Nanobody edits against a bacterial UspA domain

An aspartate on a helix, near a glycine- and proline-containing loop, marks the site on this bacterial UspA domain-containing protein where a 126-residue nanobody is modelled. Every structure and binding outcome here comes from computation, not measurement.

Target: MNIVVAYRKSHLHTKLLEEAIKQARTSEGTIHLITSLPGGPRQSVEELDESQNALDEAVQIVEKENIPCEAHLLVRGQSSGEDIVQFAQEHDAGLIIIGVEKKSKVGKFIMGSTAQHVVLQADCPVFTVK

Starting nanobody: QVQLVESGGGPVEAGGSLRLSCAASGRTDDIRAMAWFRQAPGKEREFLSVLTRSGRIYSIADSVKGRFTMSRDPAKITVYLQMNGLKPEDTAVYYCAADLKDDGGKTMYLWDMDDWGQGTQVTVSS

Structure prediction before any mutation:
Amino acid sequence: MNIVVAYRKSHLHTKLLEEAIKQARTSEGTIHLITSLPGGPRQSVEELDESQNALDEAVQIVEKENIPCEAHLLVRGQSSGEDIVQFAQEHDAGLIIIGVEKKSKVGKFIMGSTAQHVVLQADCPVFTVK
Amino acid sequence: QVQLVESGGGPVEAGGSLRLSCAASGRTDDIRAMAWFRQAPGKEREFLSVLTRSGRIYSIADSVKGRFTMSRDPAKITVYLQMNGLKPEDTAVYYCAADLKDDGGKTMYLWDMDDWGQGTQVTVSS
């Protein structure tokens, strides 16, 4: 089974990788770590390198657990949500894992536009991590 | 300042291949990144690929994905663009560009390169 992880280095990165590893063991799956960047006129070269470094680190963590893992830095000129859904479709993903953060002072759950798009548009189960 | 000289352009039949070269000279130690762009007639300049100081290459344009590959000469400040499966819509002037070391800590943006070559014409016929 192909497991797609919408990955970025954040306070959730450990939980994302732990859940991805758990799901891959259960299904004997392959983990695809993806980072989507917009790539427009304001795309910095430093952000490209930083994102690739974070992906490379994450691959090392997953491979130490003896799980097949590939990293993909996507810069395709579309929103991150569209990129994630399209990538998952192209690879017949059986699961998408994505981080979700609270943004409300009162503890109400507020889903960012990327996570909202993925949850609504994905053709496979979406596992959210918070 | 760096001087950038592109070569390897010219006419080619659809389905053919070309390899573009860009040789850098001058203050080449100051280069942070080198990139390929193209500009078709009547179109805005399109970013194709960049080589960063870390040695990584990023290719962004979906229109050329899988057909164009950037590379470098590890011994020289020379970058290449290998162009396979050429189509008439690939007809454009192809530019090499370089971003230079920043004295003020400025962020480098892909479309805001410091030095540009004069370009080399690629013309793909049916």

Numbering is sequential along each chain, not by an antibody scheme. The nanobody's CDR2 faces the target helix around Asp49, while CDR3 follows the target's Gly39 to Val45. Edits are always to the nanobody, and each mutant is compared with the parent, the best design so far.

Mutant 1. Asp29Phe + Thr107Pro + Leu110Phe + Trp111Gly. Asp29 in CDR1 has no steady contact. In CDR3, Thr107 grazes the target's Ser44 and Glu46, Leu110 touches Gln43 and hydrogen-bonds to it backbone to backbone, and Trp111 covers Gly39 to Pro41. There is reason to expect stronger binding, and this becomes the parent. Phe110 keeps the backbone bond and spreads across Gly39 to Pro41, Val45 and Leu48, while Gly111 bonds to Pro41's backbone. Phe29 and Pro107 add no contacts. Framework Asp62 gains a salt bridge to target Arg76 but nears the like-charged Glu90. Removing tryptophan may make room for phenylalanine, though the four edits share the credit.

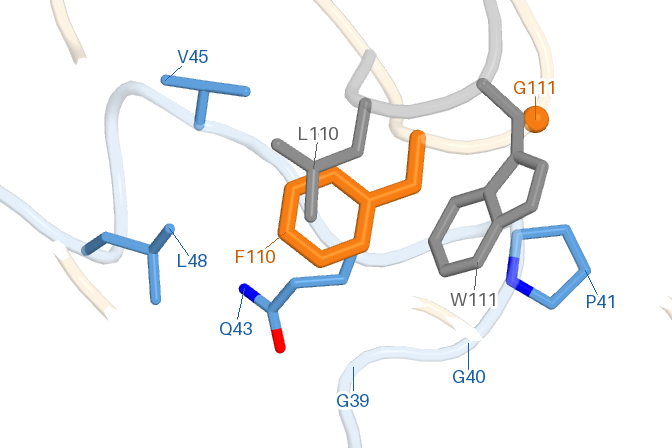
Leu110Phe + Trp111Gly beside Gly39 to Pro41, Gln43, Val45 and Leu48, with old side chains gray, new ones orange and target residues blue. Only one of the repeated predictions is pictured each time, with dashes for its possible hydrogen bonds; the discussion ignores those that don't recur across predictions.

Mutant 2. Met113Trp replaces a CDR3 residue with no steady target contact. Assessed against the target, it shows a predicted gain in affinity and becomes the parent. Trp113 only brushes Val45, but nanobody Phe110 now reaches Val75, and Asp62 is no longer near Glu90. The benefit may be indirect, through the seating of CDR3.

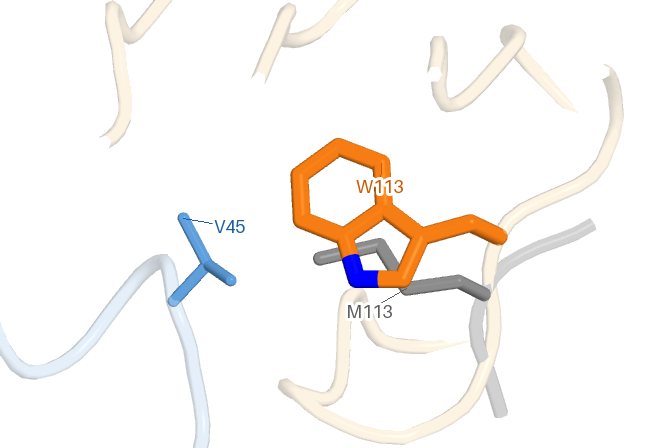
Met113Trp near target Val45.

Mutant 3. Thr52Ile + Ser54Arg + Arg56Lys + Tyr58Glu, all in CDR2. Thr52, Ser54 and Tyr58 hydrogen-bond to target Asp49, and Arg56 forms salt bridges with Asp49 and Asp56. This mutant is predicted to bind far less tightly than the parent, with no reliable placement on the target. Losing the hydroxyls around Asp49 while adding a negative charge is a plausible cause.

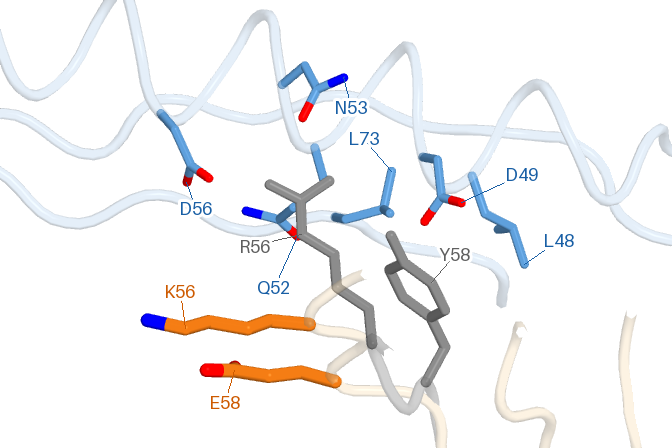
Tyr58Glu + Arg56Lys overlaid on the parent's pose, near target Leu48, Asp49, Gln52 and Asp56.

Mutant 4. Phe110Tyr adds a hydroxyl to the ring lying between the target's Gly39 to Pro41 loop and Val45, Leu48 and Val75. Modelled binding is far weaker than the parent's. Tyr110 touches only Pro41 and Arg42, and nanobody residues 108, 110 and 111 lose their backbone hydrogen bonds to the target. The largely nonpolar niche probably cannot accommodate the hydroxyl, displacing CDR3.

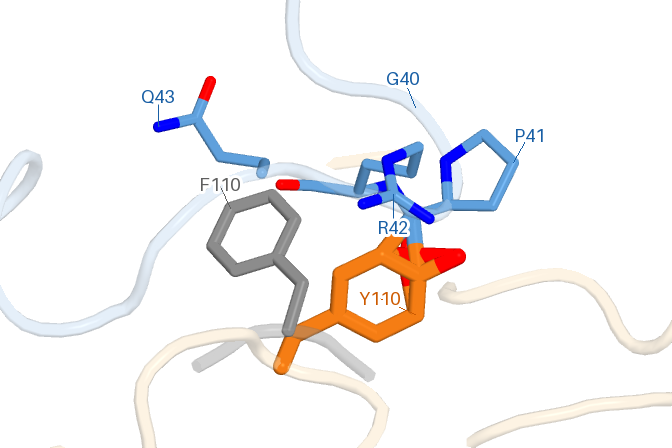
Phe110Tyr near target Gly40 to Gln43, with the parent overlaid on the new pose.

Mutant 5. Tyr58Asp removes a ring that rests against target Leu48, Asp49, Gln52 and Leu73, with hydrogen bonds to Asp49 and the Leu48 backbone. When it is introduced, the predicted complex is far weaker and has no dependable geometry. Aspartate is likely too short to cover the leucines, and its charge would repel Asp49.

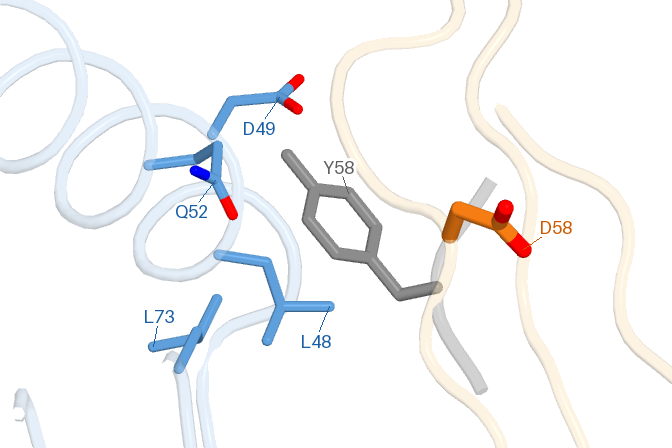
Tyr58Asp overlaid on the parent's pose, beside target Leu48, Asp49, Gln52 and Leu73.

Mutant 6. Thr52Asp + Pro107Thr + Tyr109Arg. Thr52 hydrogen-bonds to target Asp49, Pro107 skims Glu46, and Tyr109 leans on Arg42. The mutant is computed to bind far less tightly than the parent, and its position is uncertain. Asp52 would face an aspartate and Arg109 an arginine, so either repulsion could contribute.

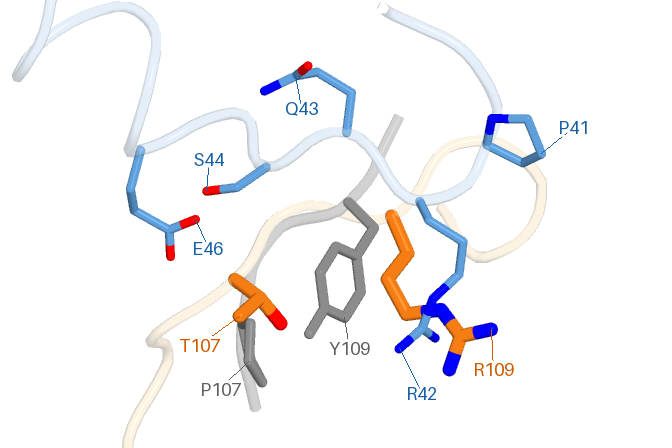
Tyr109Arg + Pro107Thr overlaid on the parent's pose, along target Pro41 to Ser44 and Glu46.

Mutant 7. Arg56Gln + Tyr58Phe + Phe110Leu. Arg56 pairs with target Asp49 and Asp56, Tyr58 bonds to Leu48 and Asp49, and Phe110 fills the niche beside Val45. There is reason to expect far weaker binding, and no trustworthy complex emerges. A charge, a hydroxyl and an aromatic ring disappear together, so their costs cannot be separated.

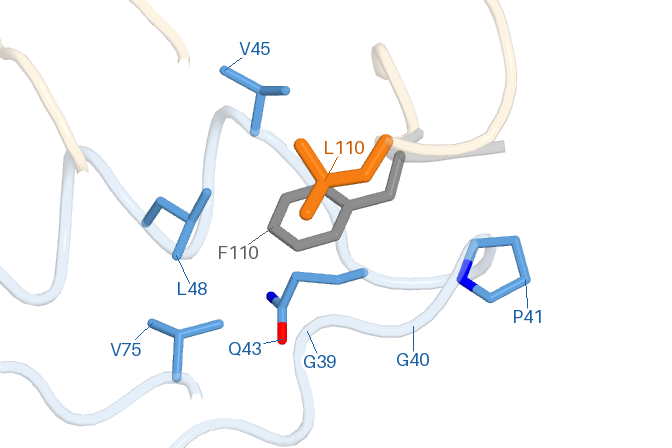
Phe110Leu among target Gly39 to Pro41, Gln43, Val45, Leu48 and Val75.

Mutant 8. Arg56Leu changes a side chain that, besides its salt bridges, lies along target Gln52 and hydrogen-bonds to Asn53. The prediction is a large loss in affinity, without a settled binding position. Leucine offers neither charge nor hydrogen bonds, which suggests that this acidic helix face needs a polar, probably positive, partner.

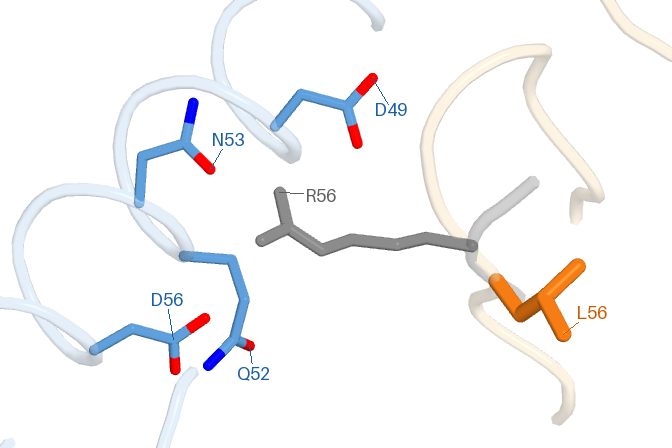
Arg56Leu overlaid on the parent's pose, facing target Asp49, Gln52, Asn53 and Asp56.

Mutant 9. Arg32Met + Tyr58Leu + Tyr109Ser. Arg32 in CDR1 has only marginal contact with target Glu46, Tyr58 spans Leu48, Asp49 and Leu73, and Tyr109 meets Arg42. This mutant is expected to bind far less tightly than the parent and cannot be placed with confidence. Leu58 stays hydrophobic but cannot make tyrosine's hydrogen bonds, one possible cause among the three edits.

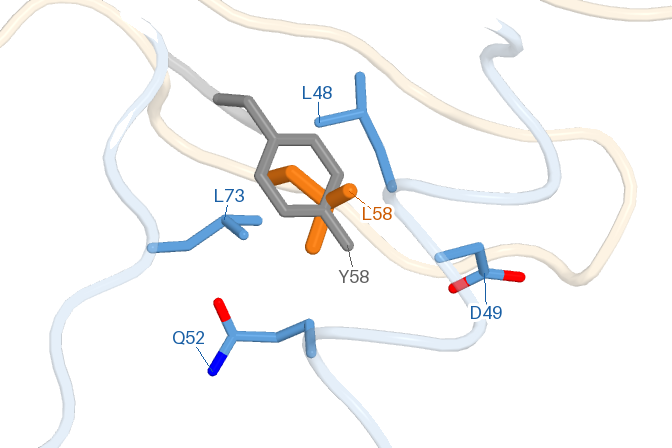
Tyr58Leu beside target Leu48, Asp49, Gln52 and Leu73.

Mutant 10. Ser54Asn + Tyr109Phe + Gly111Lys. Ser54 bonds to target Asp49, Tyr109 contacts Arg42, and Gly111 bonds to Pro41's backbone. Computed binding is far weaker than the parent's, with no convincing arrangement. Lysine might crowd nanobody Phe110, or asparagine might fit poorly against Asp49, but neither edit is isolated.

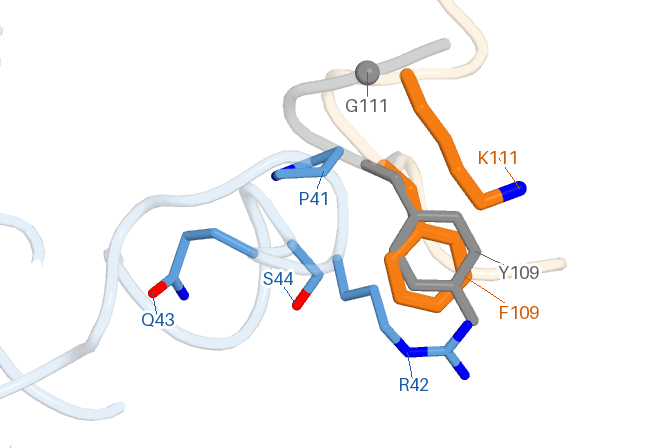
Tyr109Phe + Gly111Lys along target Pro41 to Ser44.

Mutant 11. Phe110Leu, this time alone, replaces the ring that reaches from the target's Gly39 loop to Val75. With this edit, the modelled complex is weaker. Leu110 keeps the Gln43 backbone bond and touches Gln43 and Leu48, but loses Gly39 to Pro41, Val45 and Val75. Leucine apparently suits the niche yet underfills it, a milder penalty than tyrosine's.

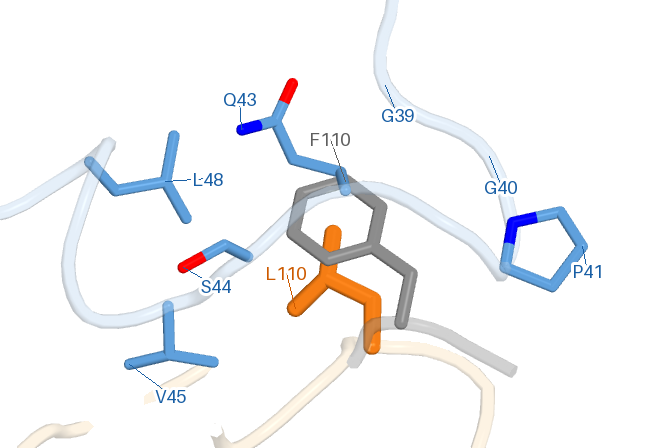
Phe110Leu beside target Gly39 to Pro41, Gln43 to Val45 and Leu48.

Mutant 12. Ser54Gly + Arg56Ser + Phe110Tyr. Ser54 and Arg56 both engage target Asp49, while Phe110 sits against Val45 and Leu48. The mutant is predicted to bind far less tightly than the parent, and its placement is unresolved. Tyr110 is costly by itself, and shortening the CDR2 side chains probably adds to the damage.

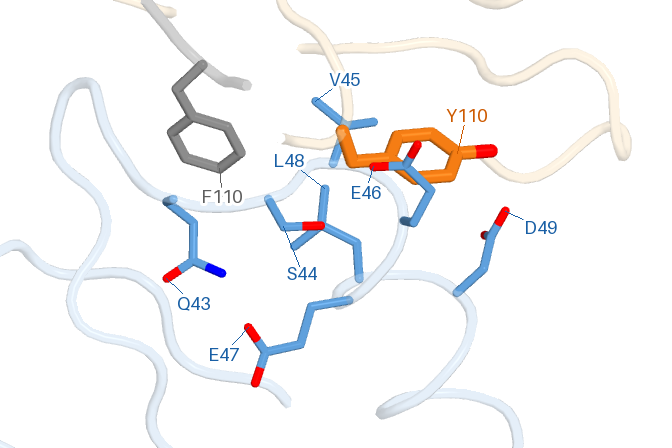
Phe110Tyr overlaid on the parent's pose, along target Gln43 to Asp49.

Mutant 13. Thr52Gly + Ser54Thr + Tyr58Phe + Tyr109Leu. The first three positions hydrogen-bond to target Asp49, and Tyr109 rests against Arg42. There is reason to expect much weaker binding, with no credible docked structure. Phe58 retains the ring, but both it and Gly52 lack a hydroxyl, which may leave Asp49 short of partners.

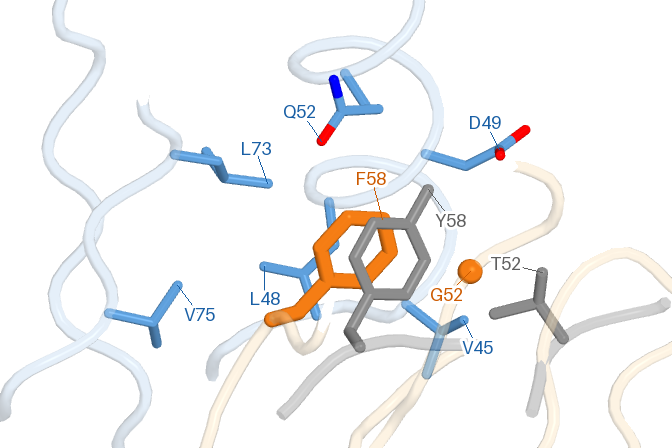
Tyr58Phe + Thr52Gly near target Val45, Leu48, Asp49, Gln52 and Leu73.

Mutant 14. Val50Ile + Ser54Asn + Tyr58Leu + Tyr109Lys. Val50 in CDR2 grazes target Val45 and Leu48, Ser54 and Tyr58 bond to Asp49, and Tyr109 touches Arg42. The calculation gives a large loss in affinity and no reliable orientation. Disturbed bonding to Asp49 and a lysine beside Arg42 are both possible reasons.

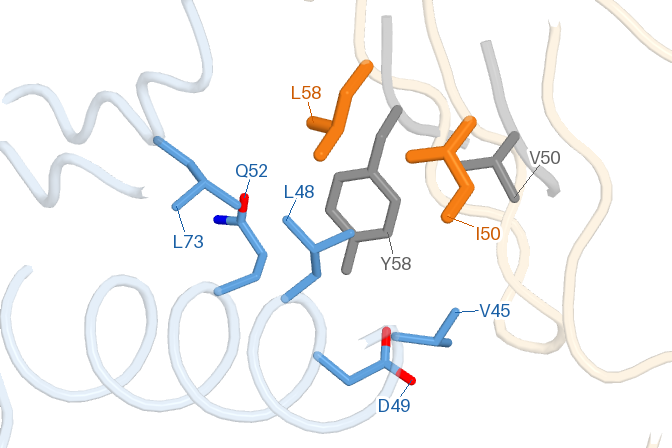
Tyr58Leu + Val50Ile near target Val45, Leu48, Asp49 and Leu73.

Mutant 15. Leu100Ser + Lys106Arg + Met108Val, all in CDR3. Leu100 and Lys106 have no steady contacts, while Met108 touches target Val45 and Glu46 and hydrogen-bonds to both through its backbone. This mutant is expected to bind more tightly and becomes the parent. Val108 keeps those contacts, and Ser100 and Arg106 make no lasting ones. Nanobody Val50 and Thr52 settle against Val45, and Arg56 adds a bond to Asp49's backbone. The smaller valine may let CDR2 approach more closely, though no edit is tested alone.

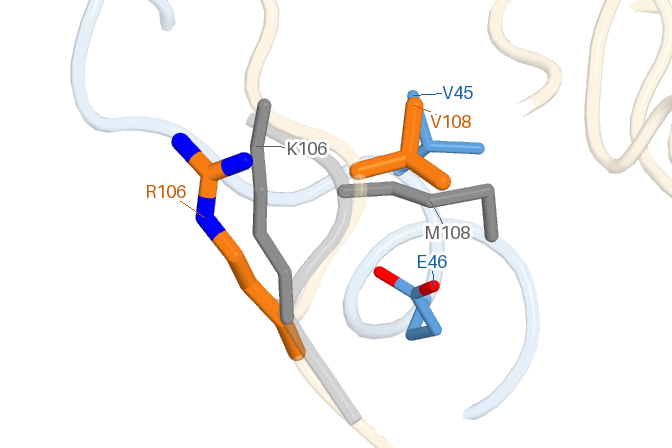
Met108Val + Lys106Arg near target Val45 and Glu46.

Mutant 15 is the best design overall, carrying forward the edits of mutants 1 and 2. Its predicted binding is far stronger than the starting nanobody's, and confidence in its interface is moderate.

Final nanobody: QVQLVESGGGPVEAGGSLRLSCAASGRTFDIRAMAWFRQAPGKEREFLSVLTRSGRIYSIADSVKGRFTMSRDPAKITVYLQMNGLKPEDTAVYYCAADSKDDGGRPVYFGDWDDWGQGTQVTVSS

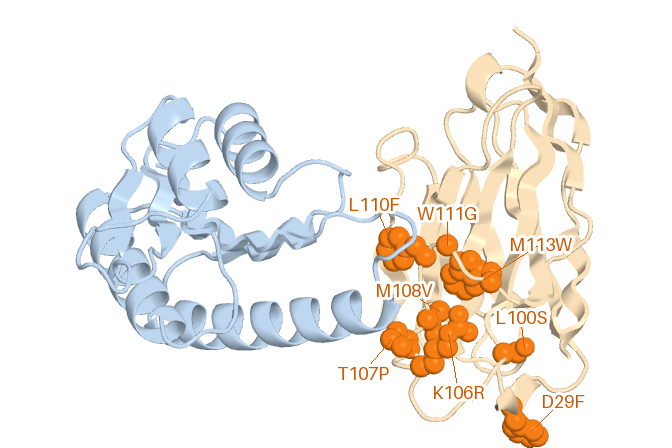
The final complex, with the target pale blue, the nanobody pale orange and side chains that differ from the start as orange spheres.

The predictions favor a binder that surrounds target Asp49 with hydrogen-bond donors. Arg56 supplies a long, positive side chain that also reaches Asp56, and Tyr58 combines a hydroxyl with a ring against Leu48 and Leu73. Small hydroxyl residues at binder positions 52 and 54 complete the group, although neither is tested alone.

Along the target's Pro41 to Glu46, they favor backbone hydrogen bonds from binder residues 108, 110 and 111, with phenylalanine filling the nonpolar niche at 110. Tryptophan helps at 113, perhaps indirectly. Val108, Tyr109 and Gly111 fit the best design, but their individual value is unproven.

The predictions argue against leucine at 56, aspartate at 58, and either a smaller leucine or an added hydroxyl at 110. More tentatively, they discourage other acidic residues near target Asp49 and positive ones facing Arg42.